# Reshaping a nanobody against an oyster UBX domain-containing protein

The surface we are looking at was a patch of strands, edged by a loop, that mixed positive charges with hydrophobic side chains. It belonged to a UBX domain-containing protein from Crassostrea gigas, and a nanobody of 116 residues covered it.

The target sequence, possibly one domain of the protein: MMMILPPSLTVWPGELIEKLERILQDNEASLIAARAEREERDFTQTLRREQDAAILNSLKADQEKERERIKEELKIEIPEKPAVDDPDVIRIVLKLPHGSRNEKIFLKNQSLKFLYDFAFCHEDCPDDFHVVTNFPRRTLPCEPSKNGPDPPSFEEAGLGKNEMLFVQDNEA

The starting nanobody: QVQLVESGGGLVQPRGSLRLSCAASGFTISGYDMSWYRQAPGKEREMVSTIWYDGGTTNYSDSVKGRFTISRDNAKNTVYLHMNSLKPEDTAVYYCNALDYPNDPWGQGTQVTVSS

Computed backbone of the complex, before any changes:
């Protein structure tokens, strides 16, 4: 068992014992401090993970409440059973990325904000998305702006009486 | 097993006509919106036409509107694309697809070549 001392030094037995005791004491204190710091870091990281999980669960719950609120608002604002051949009605079929078919009627003078809200209400809708049409192929300006005017109406965006639209995930 | 099989392609002269067929097996098309796509060499696959599940609504890209007609025959489990006044720009592999069907199967398609 070799001591870590400068190799050129020779010490008397009493000095050697005293140096060994001091070195052991210094190493023990250092190991205790390092262990305490590691345990504190581990505890803090665990607390942060638990807090992050709680925040995420609360955000999911808030999003679900908002989806249900928007669904109820849409039901109130739009006729559930449109008149046959009503010239002001636009029939939208919305396709989510997983292929689900979601049909809704709107009025042609309504803002495309309601199209965005309709998409947002679906459980399978991506959190960050845009809506496209293929005839002609383009992205619809339906995303709401906190500092700007509402999106244009269905008619102003050039949508016809029967439209098939596609939700695309911005992160895909 | 779910399968879509396209047929009816071929070599045709400009202003010619073709009728493409898409036979479905493993599922019934009656509940699904159906579409035709095409892919020219070196280009992305593009949607050409749609027909809604009840056959009441059809849509076409501007490049084919007035020249192509999509139709469906649910009793034969088949979708058609009648192509008239064909142009060299219509040269592509044509695919059909069931828009609402999970896992979005693609067949091998059918080649349409319009001579220049």
């Amino acid at each position: 068992m070799m001591m870590i001392l400068p190799p050129s030094l020779t010490v008397w037995p009493g000095e050697l014992i005293e140096k060994l005791e001091r070195i052991l004491q210094d190493n023990e204190a250092s190991l205790i401090a390092a262990r305490a710091e590691r345990e504190e870091r581990d505890f803090t990281q665990t607390l942060r993970r638990e807090q992050d999980a709680a925040i995420l669960n609360s955000l999911k719950a808030d999003q679900e409440k908002e989806r249900e609120r928007i669904k109820e608002e849409l039901k109130i604002e739009i006729p559930e059973k449109p008149a046959v051949d009503d010239p002001d009605v636009i029939r939208i079929v919305l396709k989510l990325p997983h292929g689900s078919r979601n049909e809704k009627i709107f009025l042609k003078n309504q803002s495309l904000k309601f199209l965005y809200d309709f998409a947002f209400c679906h459980e399978d809708c991506p959190d960050d998305f845009h809506v496209v049409t293929n005839f002609p192929r383009r992205t619809l300006p339906c995303e709401p702006s906190k500092n700007g005017p509402d999106p244009p109406s269905f008619e102003e965006a050039g949508l016809g009486k029967n439209e098939m639209l596609f939700v695309q995930d911005n992160e895909a | 097993q779910v399968q879509l099989v396209e047929s009816g392609g071929g070599l045709v002269q400009p202003r010619g006509s073709l009728r493409l067929s898409c036979a479905a097996s493993g599922f019934t098309i009656s509940g699904y919106d159906m579409s035709w796509y095409r892919q020219a060499p070196g280009k992305e696959r593009e949607m050409v036409s749609t027909i809604w599940y009840d056959g009441g609504t059809t849509n076409y890209s501007d490049s084919v509107k007035g020249r192509f007609t999509i139709s469906r025959d649910n009793a034969k489990n088949t979708v058609y694309l009648h192509m008239n006044s064909l142009k060299p720009e219509d040269t592509a592999v044509y695919y059909c697809n069931a828009l609402d069907y999970p896992n979005d199967p693609w067949g091998q398609g059918t080649q349409v070549t319009v001579s220049s």

Numbering runs sequentially along each chain, without an antibody scheme. All structures and effects on binding here were computed, not measured, and may be mistaken.

The target's strands presented basic R91, K95 and R101 alongside V93, M164 and F166, while the loop supplied N134 and F135. The nanobody's CDR loops met the strands, and framework residues M47 and S61 lay against F135. In each round, a script made one swap in the parent sequence, meaning the best design so far.

## Round 1: D33T

D33T, in CDR1, was strongly disfavored by the calculation. The binder's aspartate had formed salt bridges with the target's K95 and R101 and rested against M164. Threonine is similar in size but neutral, and no reliable pose emerged, suggesting that the charge mattered.

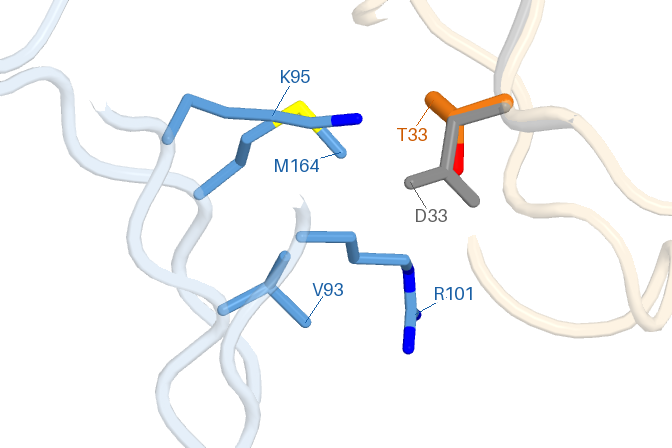
D33T laid onto the parent's pose near target K95, R101 and M164, with the old side chain gray, the new one orange and target residues blue. The close-ups each come from a single predicted structure, whose polar contacts are dashed; the text follows the consensus of the predictions, so the two can differ.

## Round 2: D33W

The calculation also strongly disfavored D33W. Tryptophan put a bulky, uncharged ring system where the carboxylate had paired with target K95 and R101, and the binder's placement became uncertain.

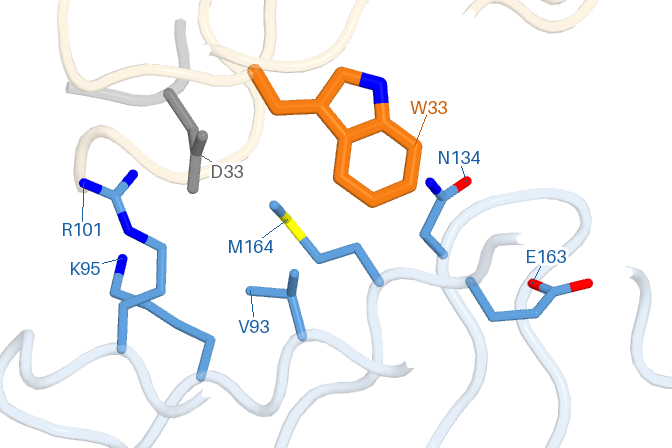
D33W beside target V93, K95, R101 and M164.

## Round 3: D33H

D33H was heavily disfavored too. Histidine can hydrogen bond, but it offers no negative charge to the target's lysine and arginine. The model found no convincing arrangement.

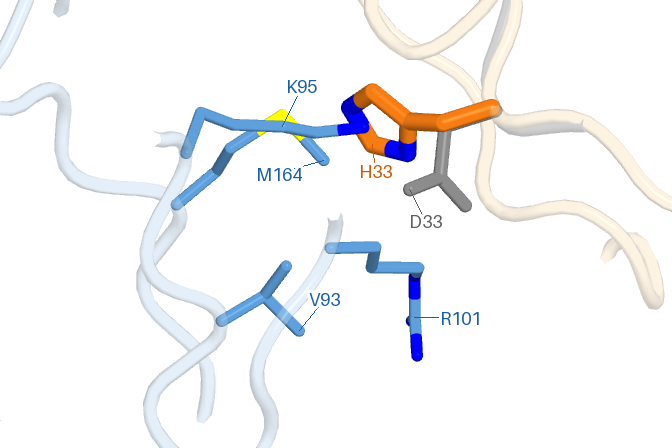
D33H overlaid on the parent's pose, near target K95, R101 and M164.

## Round 4: D33G

With D33G, the calculation again came down hard against the swap. Glycine gave up the salt bridges and the contact with target M164, leaving no dependable pose. Since it adds no bulk, crowding alone could not explain the results here.

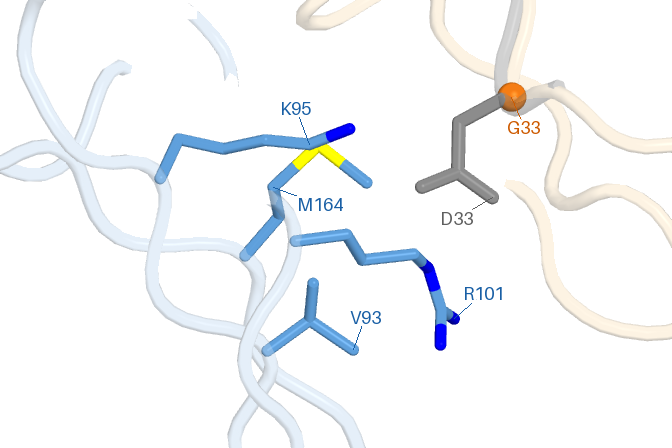
D33G on the parent's pose, with target K95, R101 and M164.

## Round 5: D100Y

D100Y, in CDR3, was disfavored by a wide margin. This aspartate had touched target R101 and formed its own salt bridge with K95. With tyrosine the pose became unreliable, perhaps through lost charge, added bulk or both.

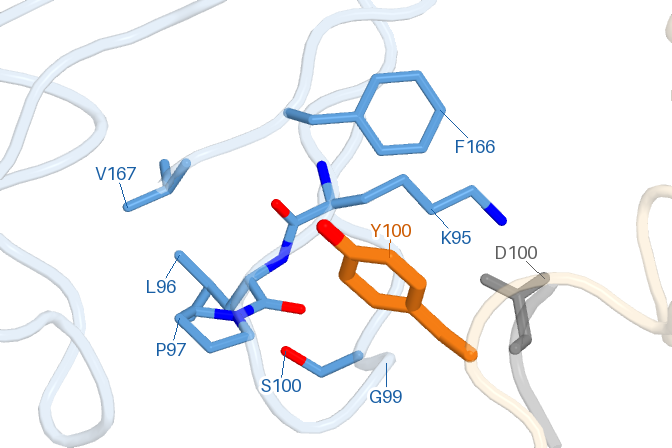
D100Y laid onto the parent's pose, near target K95, G99 and S100.

## Round 6: D54T

In CDR2, D54T was strongly disfavored. The aspartate had only grazed target R91, and threonine made no consistent contact. So small a change in contacts did not explain the penalty, though attraction between acid and arginine may have contributed.

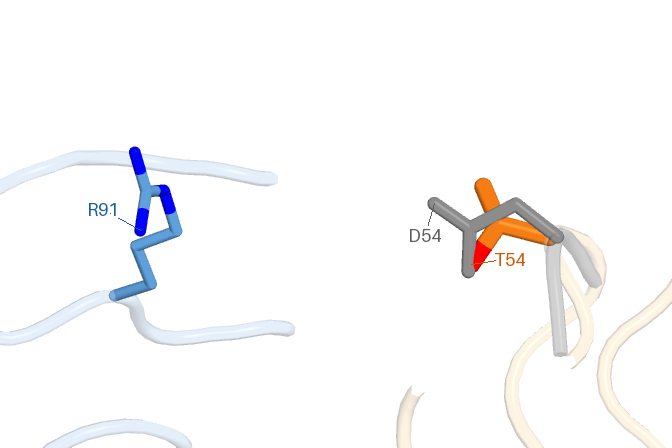
D54T beside target R91.

## Round 7: D54I

The calculation weighed heavily against D54I. Hydrophobic isoleucine had no charge to offer target R91, and the complex could not be placed with confidence.

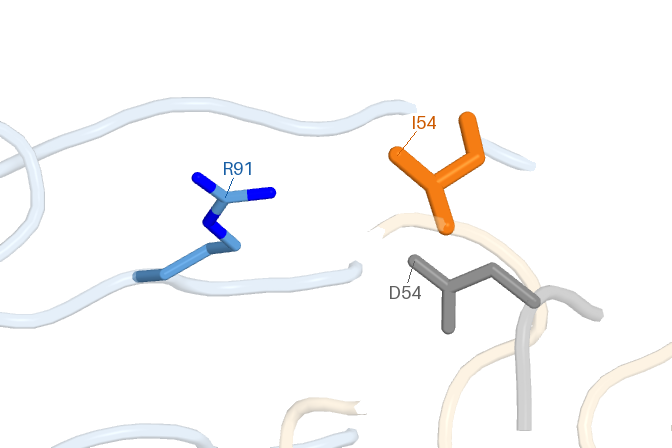
D54I with target R91.

## Round 8: Y53K

Y53K, also in CDR2, was favored by the calculation and became the parent sequence. Lysine lay against target R101, as tyrosine had, despite bringing like charges close. Elsewhere, the binder's N59 gained a hydrogen bond to the backbone of target N162. Possibly a slimmer side chain let the loop settle better, outweighing the repulsion.

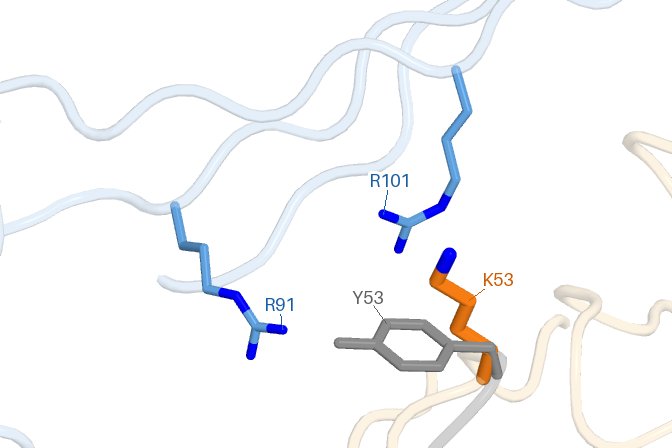
Y53K near target R91 and R101.

## Round 9: W52V

Next door, W52V was sharply disfavored. The binder's tryptophan had spread across target R91, V93, N162, E163 and M164. Valine is hydrophobic too, but probably far too small to cover that area, and no trustworthy pose remained.

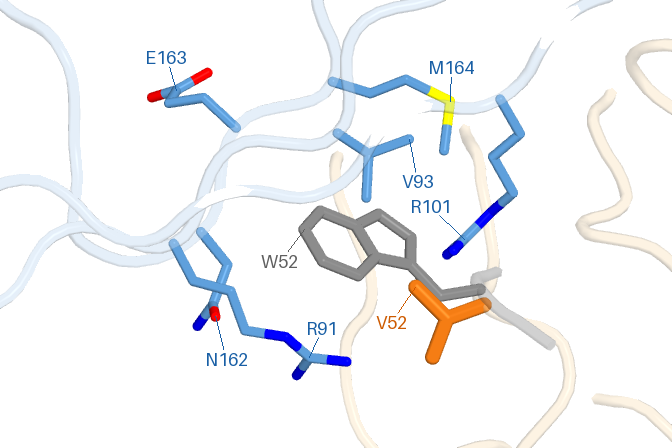
W52V overlaid on the parent's pose, among target R91, V93, N162, E163 and M164.

## Round 10: L99I

The calculation disfavored L99I, in CDR3. Leucine had touched target K95 and M164, whereas isoleucine kept only K95. Branching closer to the backbone may have fitted this spot less well.

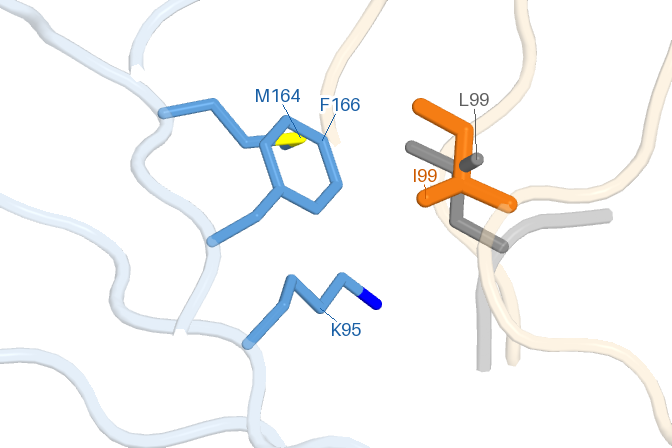
L99I near target K95, M164 and F166.

## Round 11: L99G

L99G was strongly disfavored. Glycine's backbone hydrogen bonded to target K95, and the binder's Y101 picked up target P97, but leucine's packing was gone. Those gains apparently could not replace a side chain that filled space and perhaps steadied the loop.

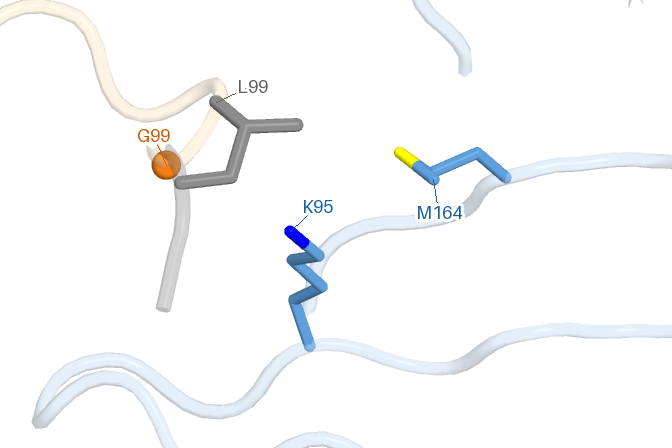
L99G beside target K95 and M164.

## Round 12: K53L

The calculation favored K53L, which was carried forward as the parent sequence. Leucine kept the contact with target R101 without the neighboring positive charge, and the binder's D100 gained contact with target G99. Taking tyrosine, lysine and leucine together, this position seemed to prefer a neutral aliphatic chain, which can lie along an arginine without repelling it.

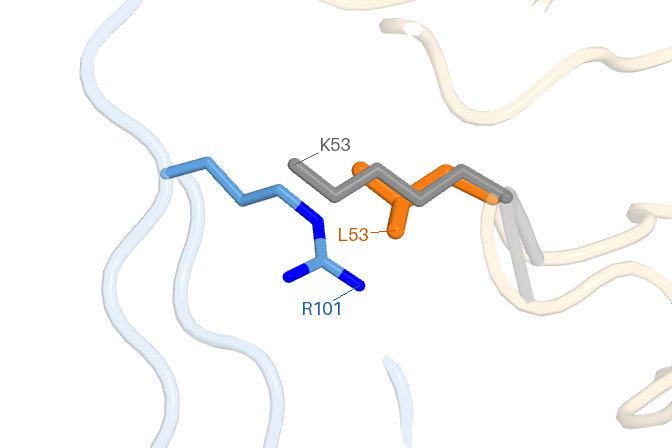
K53L beside target R101.

## Round 13: N59V

N59V, in CDR2, was disfavored. Valine still touched target F135 but lost asparagine's hydrogen bond to the N162 backbone. The binder's T50 shifted from F135 to M164, and D33 lost its packing against K95. The amide may therefore have helped align the wider interface.

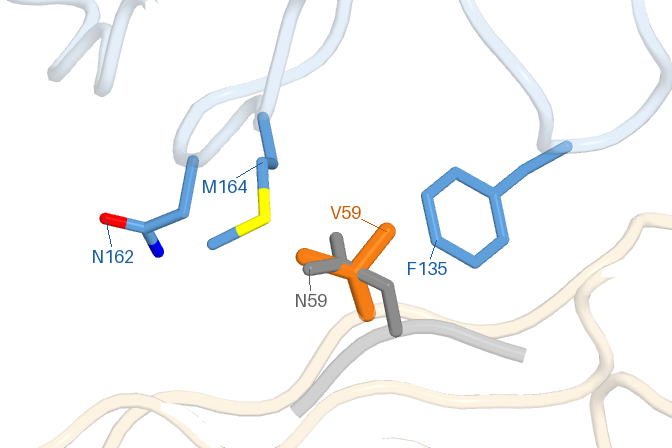
N59V among target F135, N162 and M164.

## Round 14: D54Y

D54Y was heavily disfavored by the calculation. In this parent, the binder's D54 formed a salt bridge with target R91. Tyrosine could not supply that charge, and the predicted pose was doubtful.

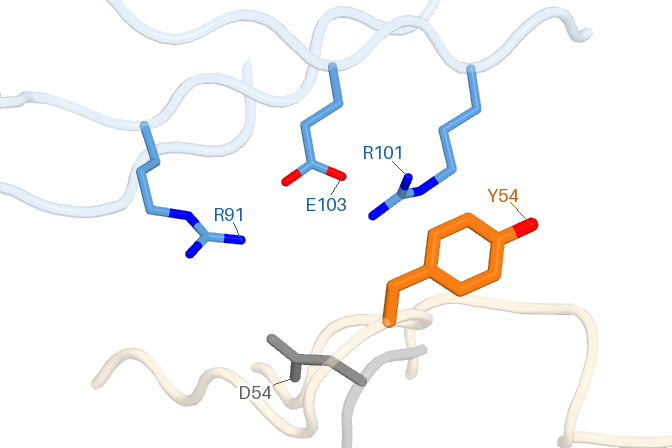
D54Y near target R91, R101 and E103.

## Round 15: T57S

The calculation strongly disfavored T57S, in CDR2. Serine kept threonine's hydrogen bond to target R91 but no longer rested on N162. The binder's D33 also lost packing against K95, while T50 and N59 lost F135. A single methyl group thus appeared to help seat the binder.

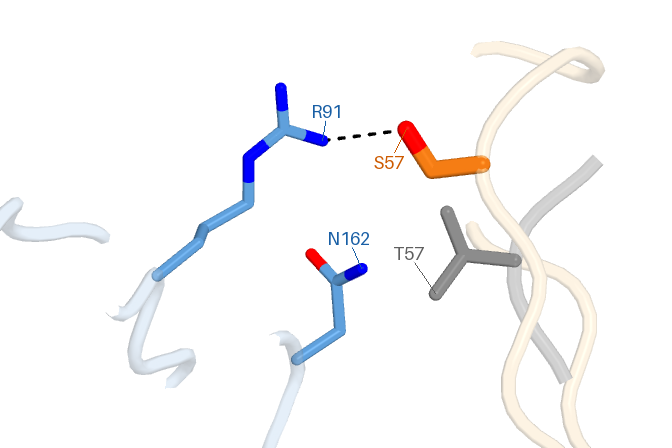
T57S with target R91 and N162.

## Round 16: N59Y

N59Y was disfavored by a large margin. Tyrosine might in principle stack on target F135, yet no credible pose resulted. Like valine, it lacked the amide that had bonded to the N162 backbone, and its bulk may have added to the cost.

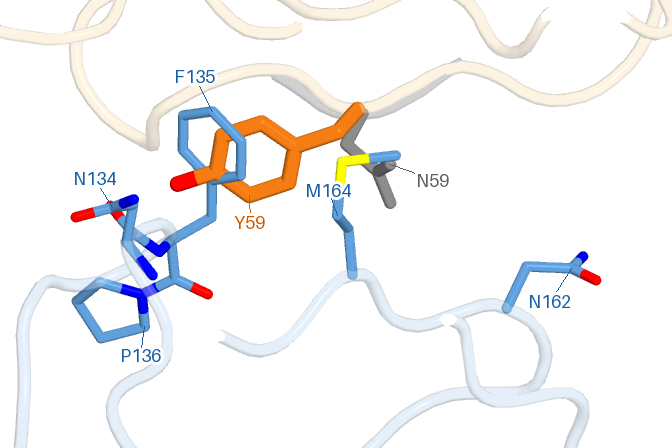
N59Y laid onto the parent's pose, near target F135, N162 and M164.

## Round 17: D54E

D54E was strongly disfavored. Glutamate retained the charge that had paired with target R91, but the pose was uncertain all the same. With threonine, isoleucine and tyrosine also rejected, aspartate's short reach or its influence on loop shape probably mattered alongside charge.

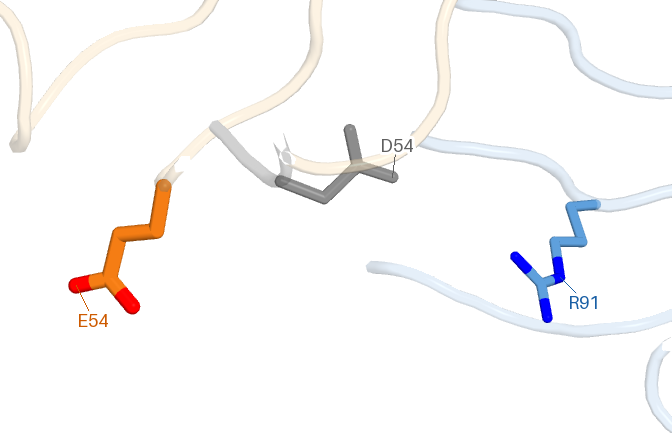
D54E beside target R91.

## Round 18: D33E

The calculation came out firmly against D33E. Even another acid gave no reliable pose in place of the aspartate bridging target K95 and R101. Across the swaps here, the likely requirement was a negative charge at just the right length.

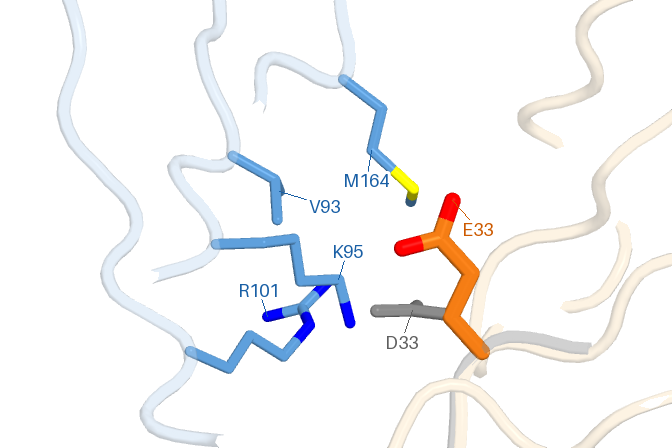
D33E overlaid on the parent's pose, near target K95, R101 and M164.

## What the predictions favored

The best design came from round 12 and differed from the start only by Y53L, reached through lysine. The calculation favored it strongly over the starting nanobody and modelled its interface with confidence.

Its sequence: QVQLVESGGGLVQPRGSLRLSCAASGFTISGYDMSWYRQAPGKEREMVSTIWLDGGTTNYSDSVKGRFTISRDNAKNTVYLHMNSLKPEDTAVYYCNALDYPNDPWGQGTQVTVSS

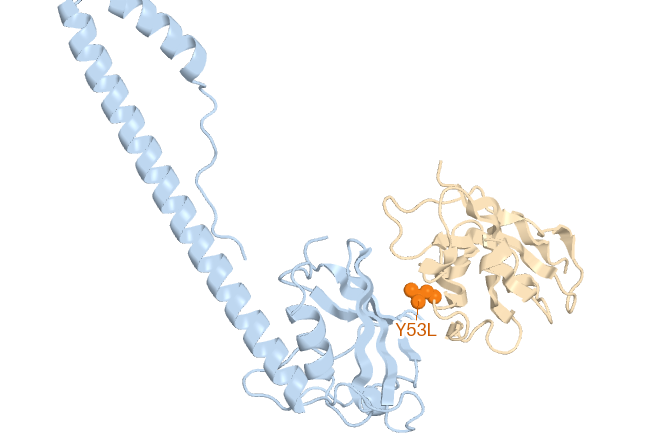
The final complex, with the target pale blue, the binder pale orange and the changed side chain, L53, as orange spheres.

So what did this target want? The predictions favored short acids facing its basic residues: binder D33 against K95 and R101, D54 against R91, and D100 against K95. Between these charges, they favored the broad ring of W52 over target V93 and M164, with leucine at binder positions 53 and 99 lying along R101 and K95.

They also favored small polar residues with a precise fit: binder T57 bonding to R91 while touching N162, and N59 bonding to the N162 backbone. Binder M47, T50 and S61 covered the target's F135, but were never varied.

The swaps to avoid, by these predictions, were those that neutralized the aspartates, lengthened D33 or D54, shrank W52 or T57, or replaced N59 or L99. Even conservative swaps were costly, so shape seemed to count as much as chemical class.